The target is a bacterial antitoxin of the YwqK family, from a toxin-antitoxin system, and the sequence used here may be just one domain of it. The binder is a nanobody, numbered sequentially along its chain rather than by an antibody scheme.

Target sequence: MEINKVYGTLDGSWTKWYADGKKEEEGKYKGGIKVGTWSRFSMAGTIVEEWNYDTKGRNLYEITYYDNGTVKEYRVFFSKTIQEYNVDGSIKGDKIPFN

Starting nanobody: QVQLVESGGGLVQAGGSLRLSCAASGSSLNDDSIGWYRQAPGKQRELVAAILANGYIAYADSVKGRFTLSRDNAKNTVYLQMNSLKPEDTAVYYCNVPENPDYWGQGTQVTVSS

The two are predicted to dock like this:
Amino acid sequence: MEINKVYGTLDGSWTKWYADGKKEEEGKYKGGIKVGTWSRFSMAGTIVEEWNYDTKGRNLYEITYYDNGTVKEYRVFFSKTIQEYNVDGSIKGDKIPFN
Amino acid sequence: QVQLVESGGGLVQAGGSLRLSCAASGSSLNDDSIGWYRQAPGKQRELVAAILANGYIAYADSVKGRFTLSRDNAKNTVYLQMNSLKPEDTAVYYCNVPENPDYWGQGTQVTVSS
Repeated sequence: MEINKVYGTLDGSWTKWYADGKKEEEGKYKGGIKVGTWSRFSMAGTIVEEWNYDTKGRNLYEITYYDNGTVKEYRVFFSKTIQEYNVDGSIKGDKIPFN
Repeated sequence: QVQLVESGGGLVQAGGSLRLSCAASGSSLNDDSIGWYRQAPGKQRELVAAILANGYIAYADSVKGRFTLSRDNAKNTVYLQMNSLKPEDTAVYYCNVPENPDYWGQGTQVTVSS
């Protein structure tokens, strides 16, 4: 049974793979910290989660997706809000504050 | 290789308004995230307003309800409309790509007098 493998360096592209060779997670490091857009995928190859880091490694936002690829939840760290969505892409209620 | 140039700053009385521009050259801003940052003397640069992935617009609590982002793709420009300005909004304002902000321009000074 083949285990998931992690490839990459602390500077440049980084990728984690499922046992079948499809991407599980990918992103980029610079100077030993995570930067830019990071993505996580299902075993079927569809986007599950996307998040981003600024140049100081702080999270900017985090998005989760329904199986059909539409946005489920949009969390923004600098505004401290979450927007939820219905599976059809419509807004599900008001923005929710968080700490 | 997007080059971003800030403009539209100035001196304004408290309660006044300014509109900042973030103009891109070299490539299109159509799908890119764009954020407005500010840096007051002695403080760290902070993100105050952004258009993020999927076109999601967010504001820091300190500016929510007073600042409004808009994008004009035909002019390859993002605007920050700043209303009801306060002395604490005094800073140099910068725009950048929040996902990968490698380079910073000169910024545009906003000074709000009481």

The site lies across several β-strands and their adjoining loops. At the outset, the nanobody's CDR2 rests on target Y61, Y74, V76 and Q83, while its L47, A50, A58 and A60 gather around target F78. CDR3 reaches target N52 and T55, and its D102 forms a salt bridge with target K30.

Every structure and every effect on binding described here comes from computation, not from experiment. Each variant carries one replacement in the nanobody and is compared with the template, the best design up to that point.

E99→D, in CDR3, is predicted to diminish binding sharply. The glutamate lies against target N52, but with aspartate the nanobody cannot be placed reliably. The charge is the same and the side chain only one methylene shorter, so this modest contact hardly explains so large an effect.

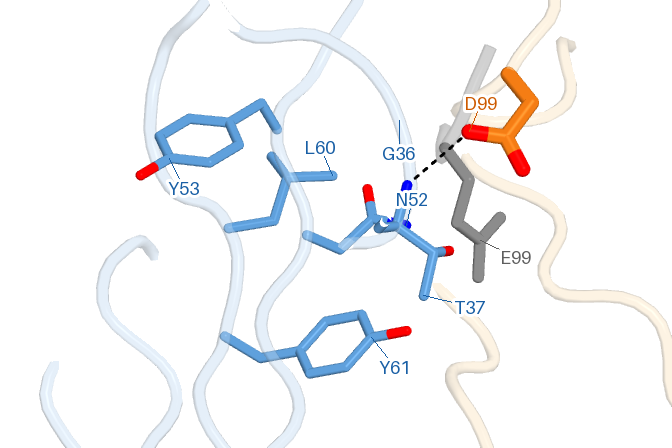
E99→D, with the old side chain in gray, the new one in orange and target residues, including N52, L60 and Y61, in blue. Each close-up shows one of several predicted models, with close polar atoms joined by dashes; the text follows the consensus of the predictions, so the two can differ.

With Y56→V in CDR2, predicted binding diminishes. The tyrosine spans target Y74, V76 and Q83, whereas valine reaches only Y74. A short, branched side chain apparently cannot cover the stretch of sheet that a flat ring does.

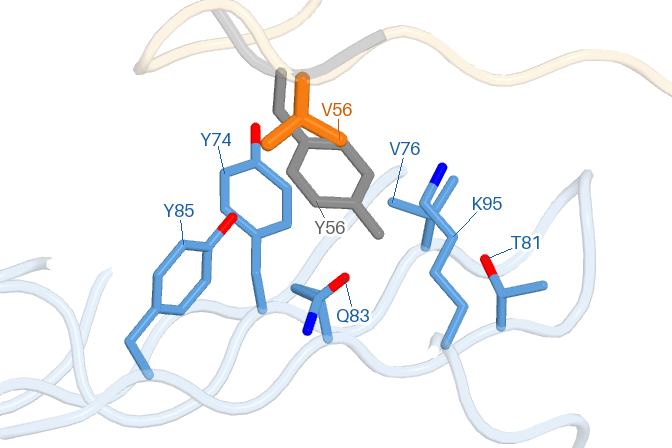
Y56→V beside target Y74, V76 and Q83.

Next door, I57→Y is predicted to leave binding about the same. Isoleucine and tyrosine both merely graze target K95, so the larger ring finds no new surface to bury. The starting design remains the template.

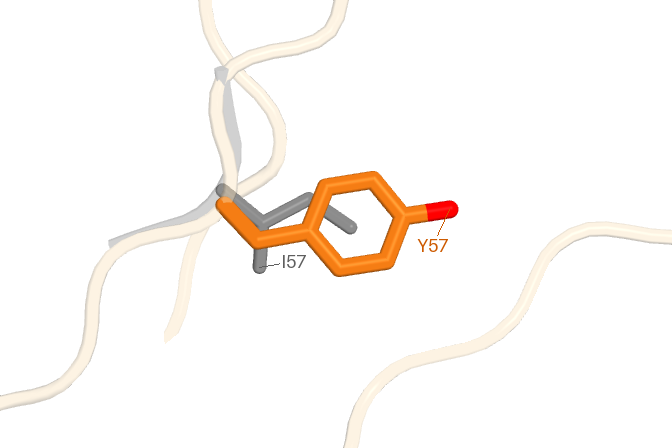
I57→Y, with no target residue near enough to be drawn.

A50→W, at the start of CDR2, brings a steep drop in predicted binding. The alanine's methyl group sits against target F78, and the tryptophan variant has no dependable docking position. Most likely an indole cannot fit where the phenyl ring already approaches so closely.

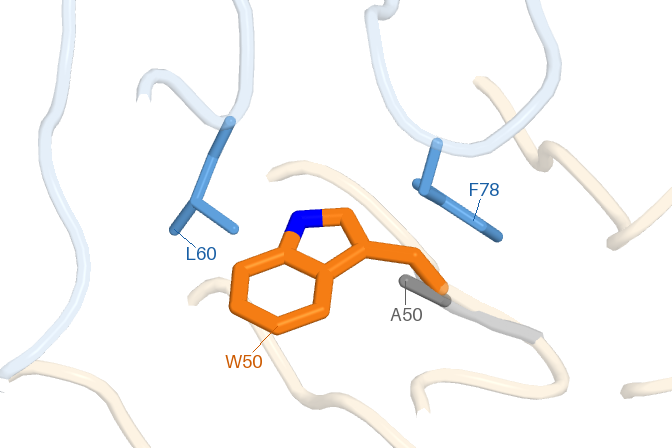
A50→W, overlaid on the template's pose, with target L60 and F78.

Y59→W, at the far end of CDR2, is also predicted to diminish binding greatly. The tyrosine only skims target F78 and S79, yet tryptophan leaves the binding mode uncertain. Its bulk may disturb the neighbors that surround F78, though the contacts do not show this.

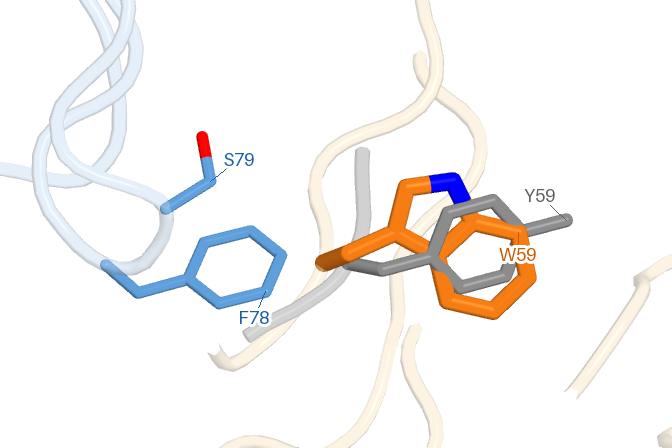
Y59→W, overlaid on the template's pose, with target F78 and S79.

Back in CDR3, P98→R is expected to diminish binding severely. Proline makes only glancing contact with target N52, Y53, D54 and L60, and no convincing complex emerges with arginine. Because proline restrains the backbone, the cost may lie in loop shape, or in accommodating a long, charged side chain.

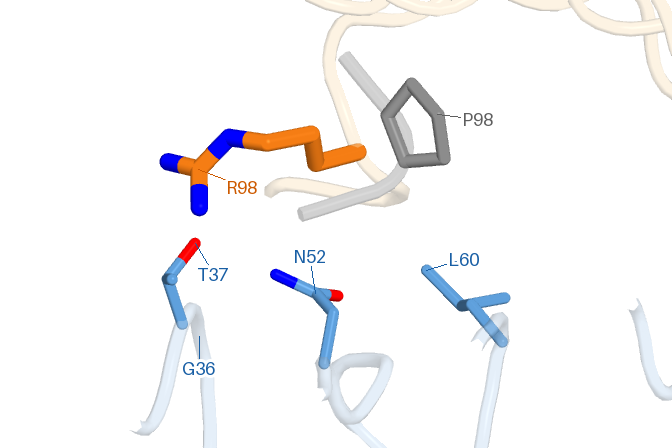
P98→R, overlaid on the template's pose, near target G36, T37, N52 and L60.

N54→F, in CDR2, is predicted to boost binding. The asparagine hovers at the edge of target I63, Y65, V71 and Y74, while phenylalanine settles onto I63, Y65 and V71. This patch is largely nonpolar and plausibly suits a ring better than an amide. Elsewhere, nanobody K64 gains a hydrogen bond to the backbone of target S79. This variant becomes the template.

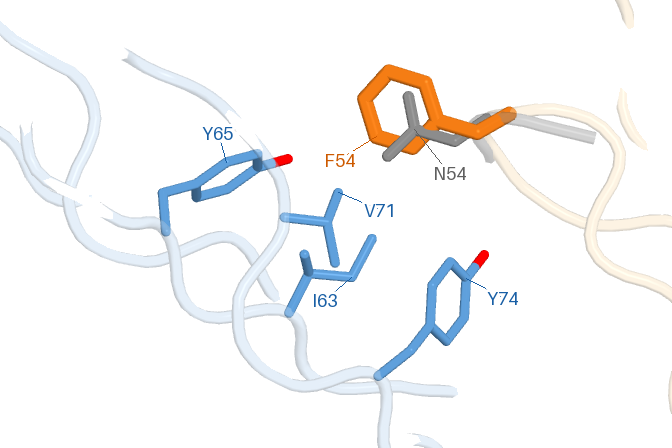
N54→F among target I63, Y65, V71 and Y74.

On that template, P98→K diminishes predicted binding by a wide margin. Lysine trades the proline's light touches for no persistent contact at all, and nanobody A60 comes away from target F78. Lysine and arginine share length, positive charge and a freer backbone, so the two results cannot tell us which matters most.

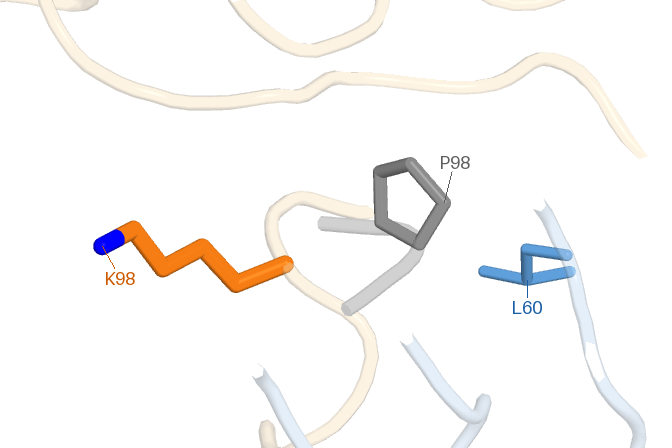
P98→K beside target L60.

The CDR2 replacement L52→I is predicted to diminish binding drastically. Leucine lies on target Y61 and V76, and its isomer yields no trustworthy placement. Since size and hydrophobicity are unchanged, shape is the likely issue: isoleucine branches closer to the backbone and may not seat between these residues.

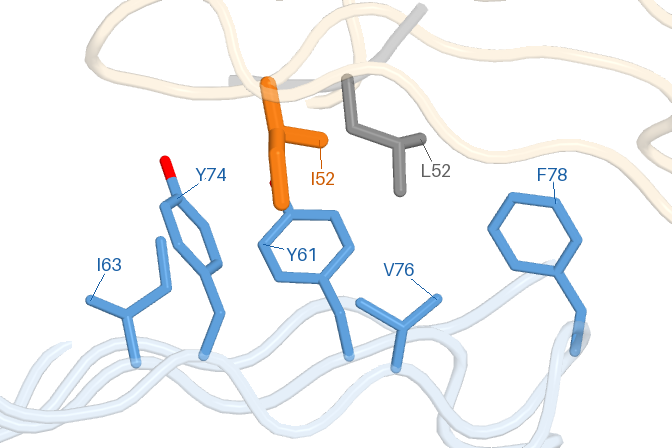
L52→I with target Y61, Y74, V76 and F78.

Y56→K causes a large fall in computed binding. In place of the ring's contacts with target Y74, V76 and Q83, there is no well-defined complex. Lysine has length and valine has hydrophobicity, but neither offers a broad aromatic face, which seems to be what this spot needs.

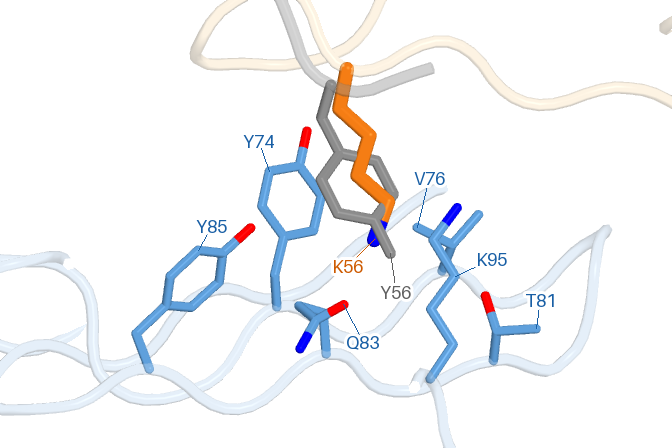
Y56→K near target Y74, V76 and Q83.

E99→D, now on the F54 template, leaves predicted binding essentially unchanged. Aspartate keeps the contact with target N52, though not the main-chain hydrogen bond that E99 makes here with target G36. The earlier collapse thus depends on context, perhaps because the starting design is less securely docked. The template keeps E99.

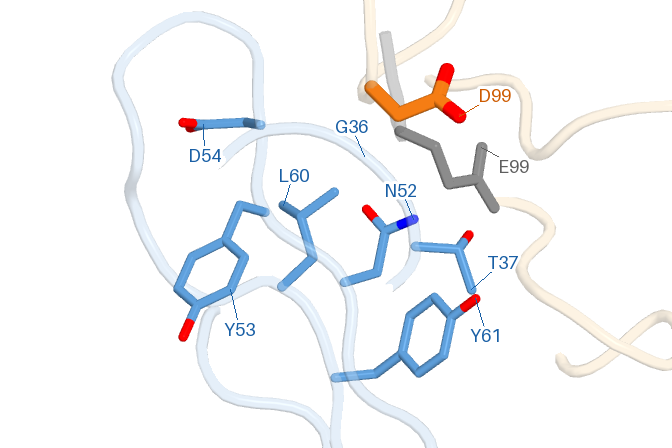
E99→D with target G36, N52, L60 and Y61.

A53→K, in CDR2, gives a boost in predicted binding. Alanine touches target Y61 and hydrogen-bonds through its backbone to target Y74. Lysine retains both, extends along target I63 and E50, and forms a salt bridge with E50. It appears well matched, with methylenes for the nonpolar surface and an amine for the acid beyond. K53 joins F54 in the template.

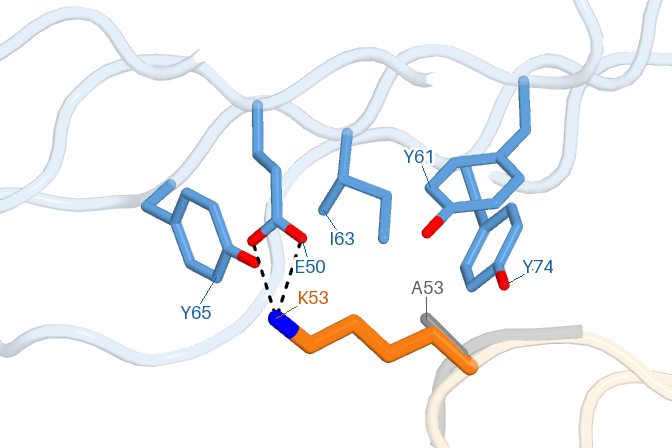
A53→K with target E50, Y61, I63 and Y74.

Y59→I is predicted to make no real difference to binding, and is not kept. Like tyrosine, isoleucine only brushes target F78 and S79, suggesting that the ring contributes little directly to the interface.

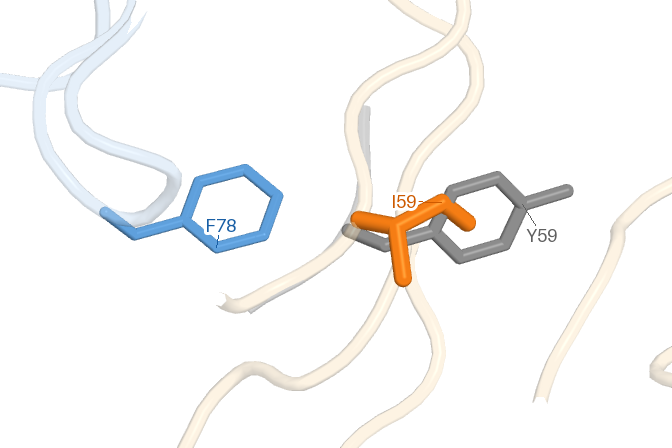
Y59→I beside target F78.

Computed binding also holds steady with E99→S. In this template the glutamate makes just faint contact with target N52 and Y61, and serine is similarly loose near target G36, N52, Y53 and L60. The negative charge seems dispensable, but removing it gains nothing, so E99 stays.

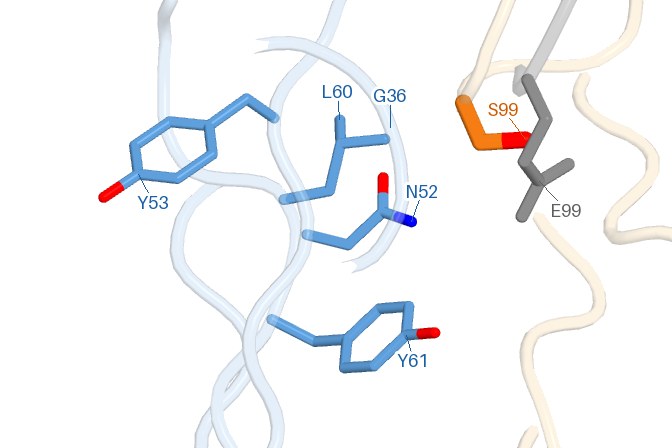
E99→S near target G36, N52, Y53, L60 and Y61.

Further along CDR3, P101→D is predicted to boost binding. Proline scarcely reaches target T55 in this template, whereas aspartate sits against it and hydrogen-bonds to both its side chain and its backbone. Closer engagement of this loop apparently outweighs the like charge of nearby target D54. D101 is carried into the template.

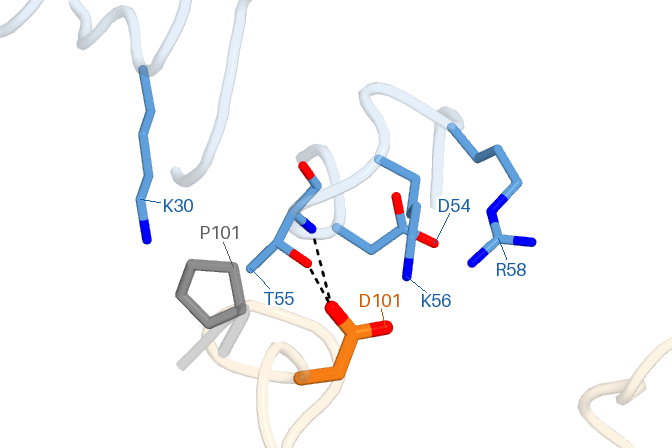
P101→D with target K30, D54, T55 and K56.

With E99→Y, binding is predicted to diminish. The glutamate now rests on target N52 and L60, but tyrosine only skirts target N52, Y53, D54 and T55, and nanobody K53 loses its contact with target Y61. Given that aspartate and serine can be tolerated here, the ring is probably too bulky and may shift the nanobody.

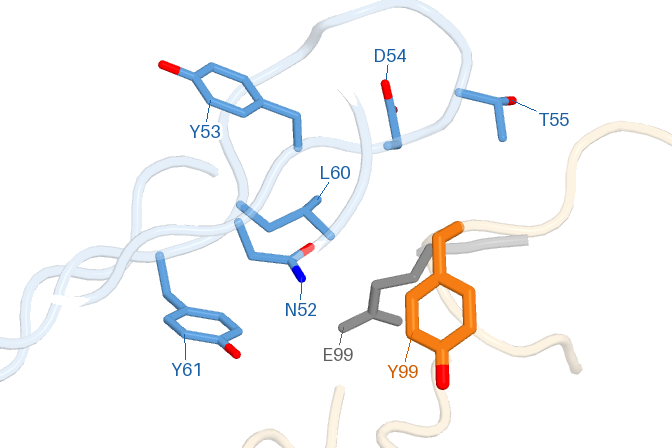
E99→Y near target N52, Y53, D54, T55 and L60.

Y59→D has no appreciable effect on predicted binding, so the template is unchanged. Aspartate stays as marginal to target F78 and S79 as tyrosine, although nanobody E99 picks up a hydrogen bond to target N52. Both a nonpolar and a charged residue are accepted here, which points to size as tryptophan's problem, with the caveat that it was tried on the starting design.

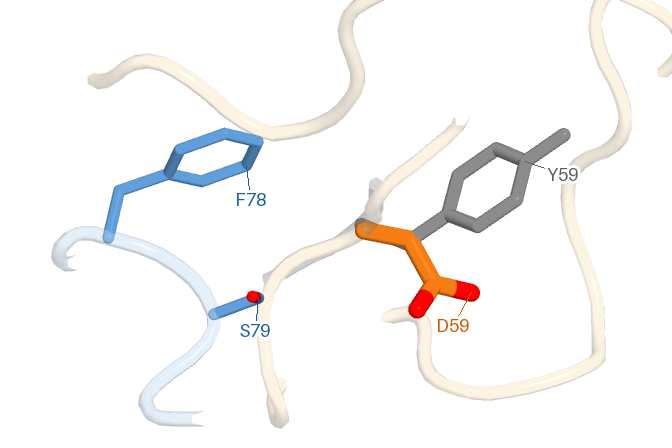
Y59→D beside target F78 and S79.

D101→L is predicted to be roughly neutral for binding. Leucine gives up the aspartate's side-chain hydrogen bonding to target T55 but avoids the like charge of target D54, lying against D54 and K56 while its backbone bonds to T55. Nanobody P98 gains a main-chain hydrogen bond with T55, and E99 slips off target N52 and L60. These changes seem to cancel, so a carboxylate is not the only way to engage this loop. The template retains D101.

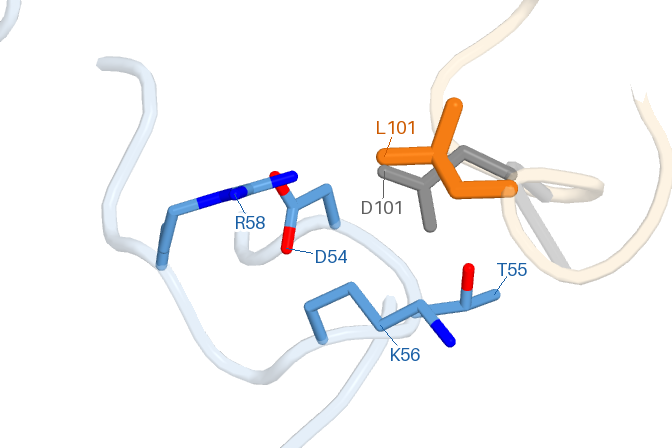
D101→L with target D54, T55, K56 and R58.

A58→V, in CDR2, is expected to diminish binding heavily. Alanine fits against both target V76 and F78, while valine holds only F78. Nanobody A50 also loses target F78, Y56 loses Q83 and E99 loses L60, although P98 gains a main-chain hydrogen bond with target T55. The added methyl groups appear to wedge a close-fitting interface apart, and the template keeps alanine.

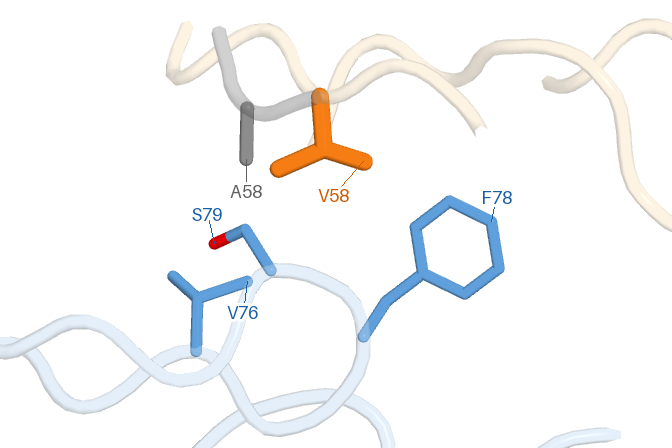
A58→V beside target V76, F78 and S79.

The best design overall is A53→K/N54→F/P101→D. It is predicted to bind far better than the starting nanobody, and its interface is modelled with confidence.

Final nanobody: QVQLVESGGGLVQAGGSLRLSCAASGSSLNDDSIGWYRQAPGKQRELVAAILKFGYIAYADSVKGRFTLSRDNAKNTVYLQMNSLKPEDTAVYYCNVPENDDYWGQGTQVTVSS

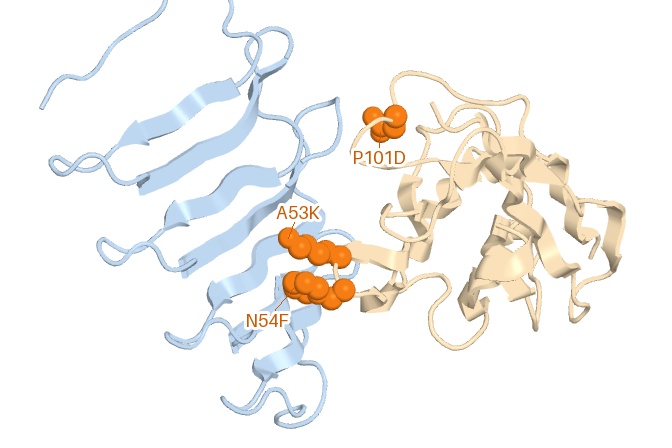
The whole final complex, with the target in pale blue, the nanobody in pale orange and the replaced side chains K53, F54 and D101 as orange spheres.

For this target, the predictions favor a close, largely nonpolar fit between CDR2 and the sheet. Nanobody L52 covers target Y61 and V76, and an aromatic ring at 56 spans target Y74, V76 and Q83. Target F78 is surrounded by nanobody L47, A50, A58 and A60, and positions 50 and 58 are best left small. At the edge of this core, the predictions reward phenylalanine at 54 for the patch around target I63 and V71, and lysine at 53 to cross target Y61 and pair with E50.

In CDR3 they favor proline at 98, against target L60, and a residue at 101 that engages the loop around target T55, with aspartate and leucine doing about equally well. D102 keeps its salt bridge with target K30, though it is never varied. Position 99 can accept glutamate, aspartate or serine in the improved templates, and the side chains at 57 and 59 offer little to gain.

What the predictions disfavor is extra bulk at 50, 58 and 99, tryptophan at 59, a β-branched residue at 52, loss of the ring at 56, and a long basic side chain at 98. The modelled gains all come from extending side chains toward target surface they had only begun to reach, while leaving the snug center alone.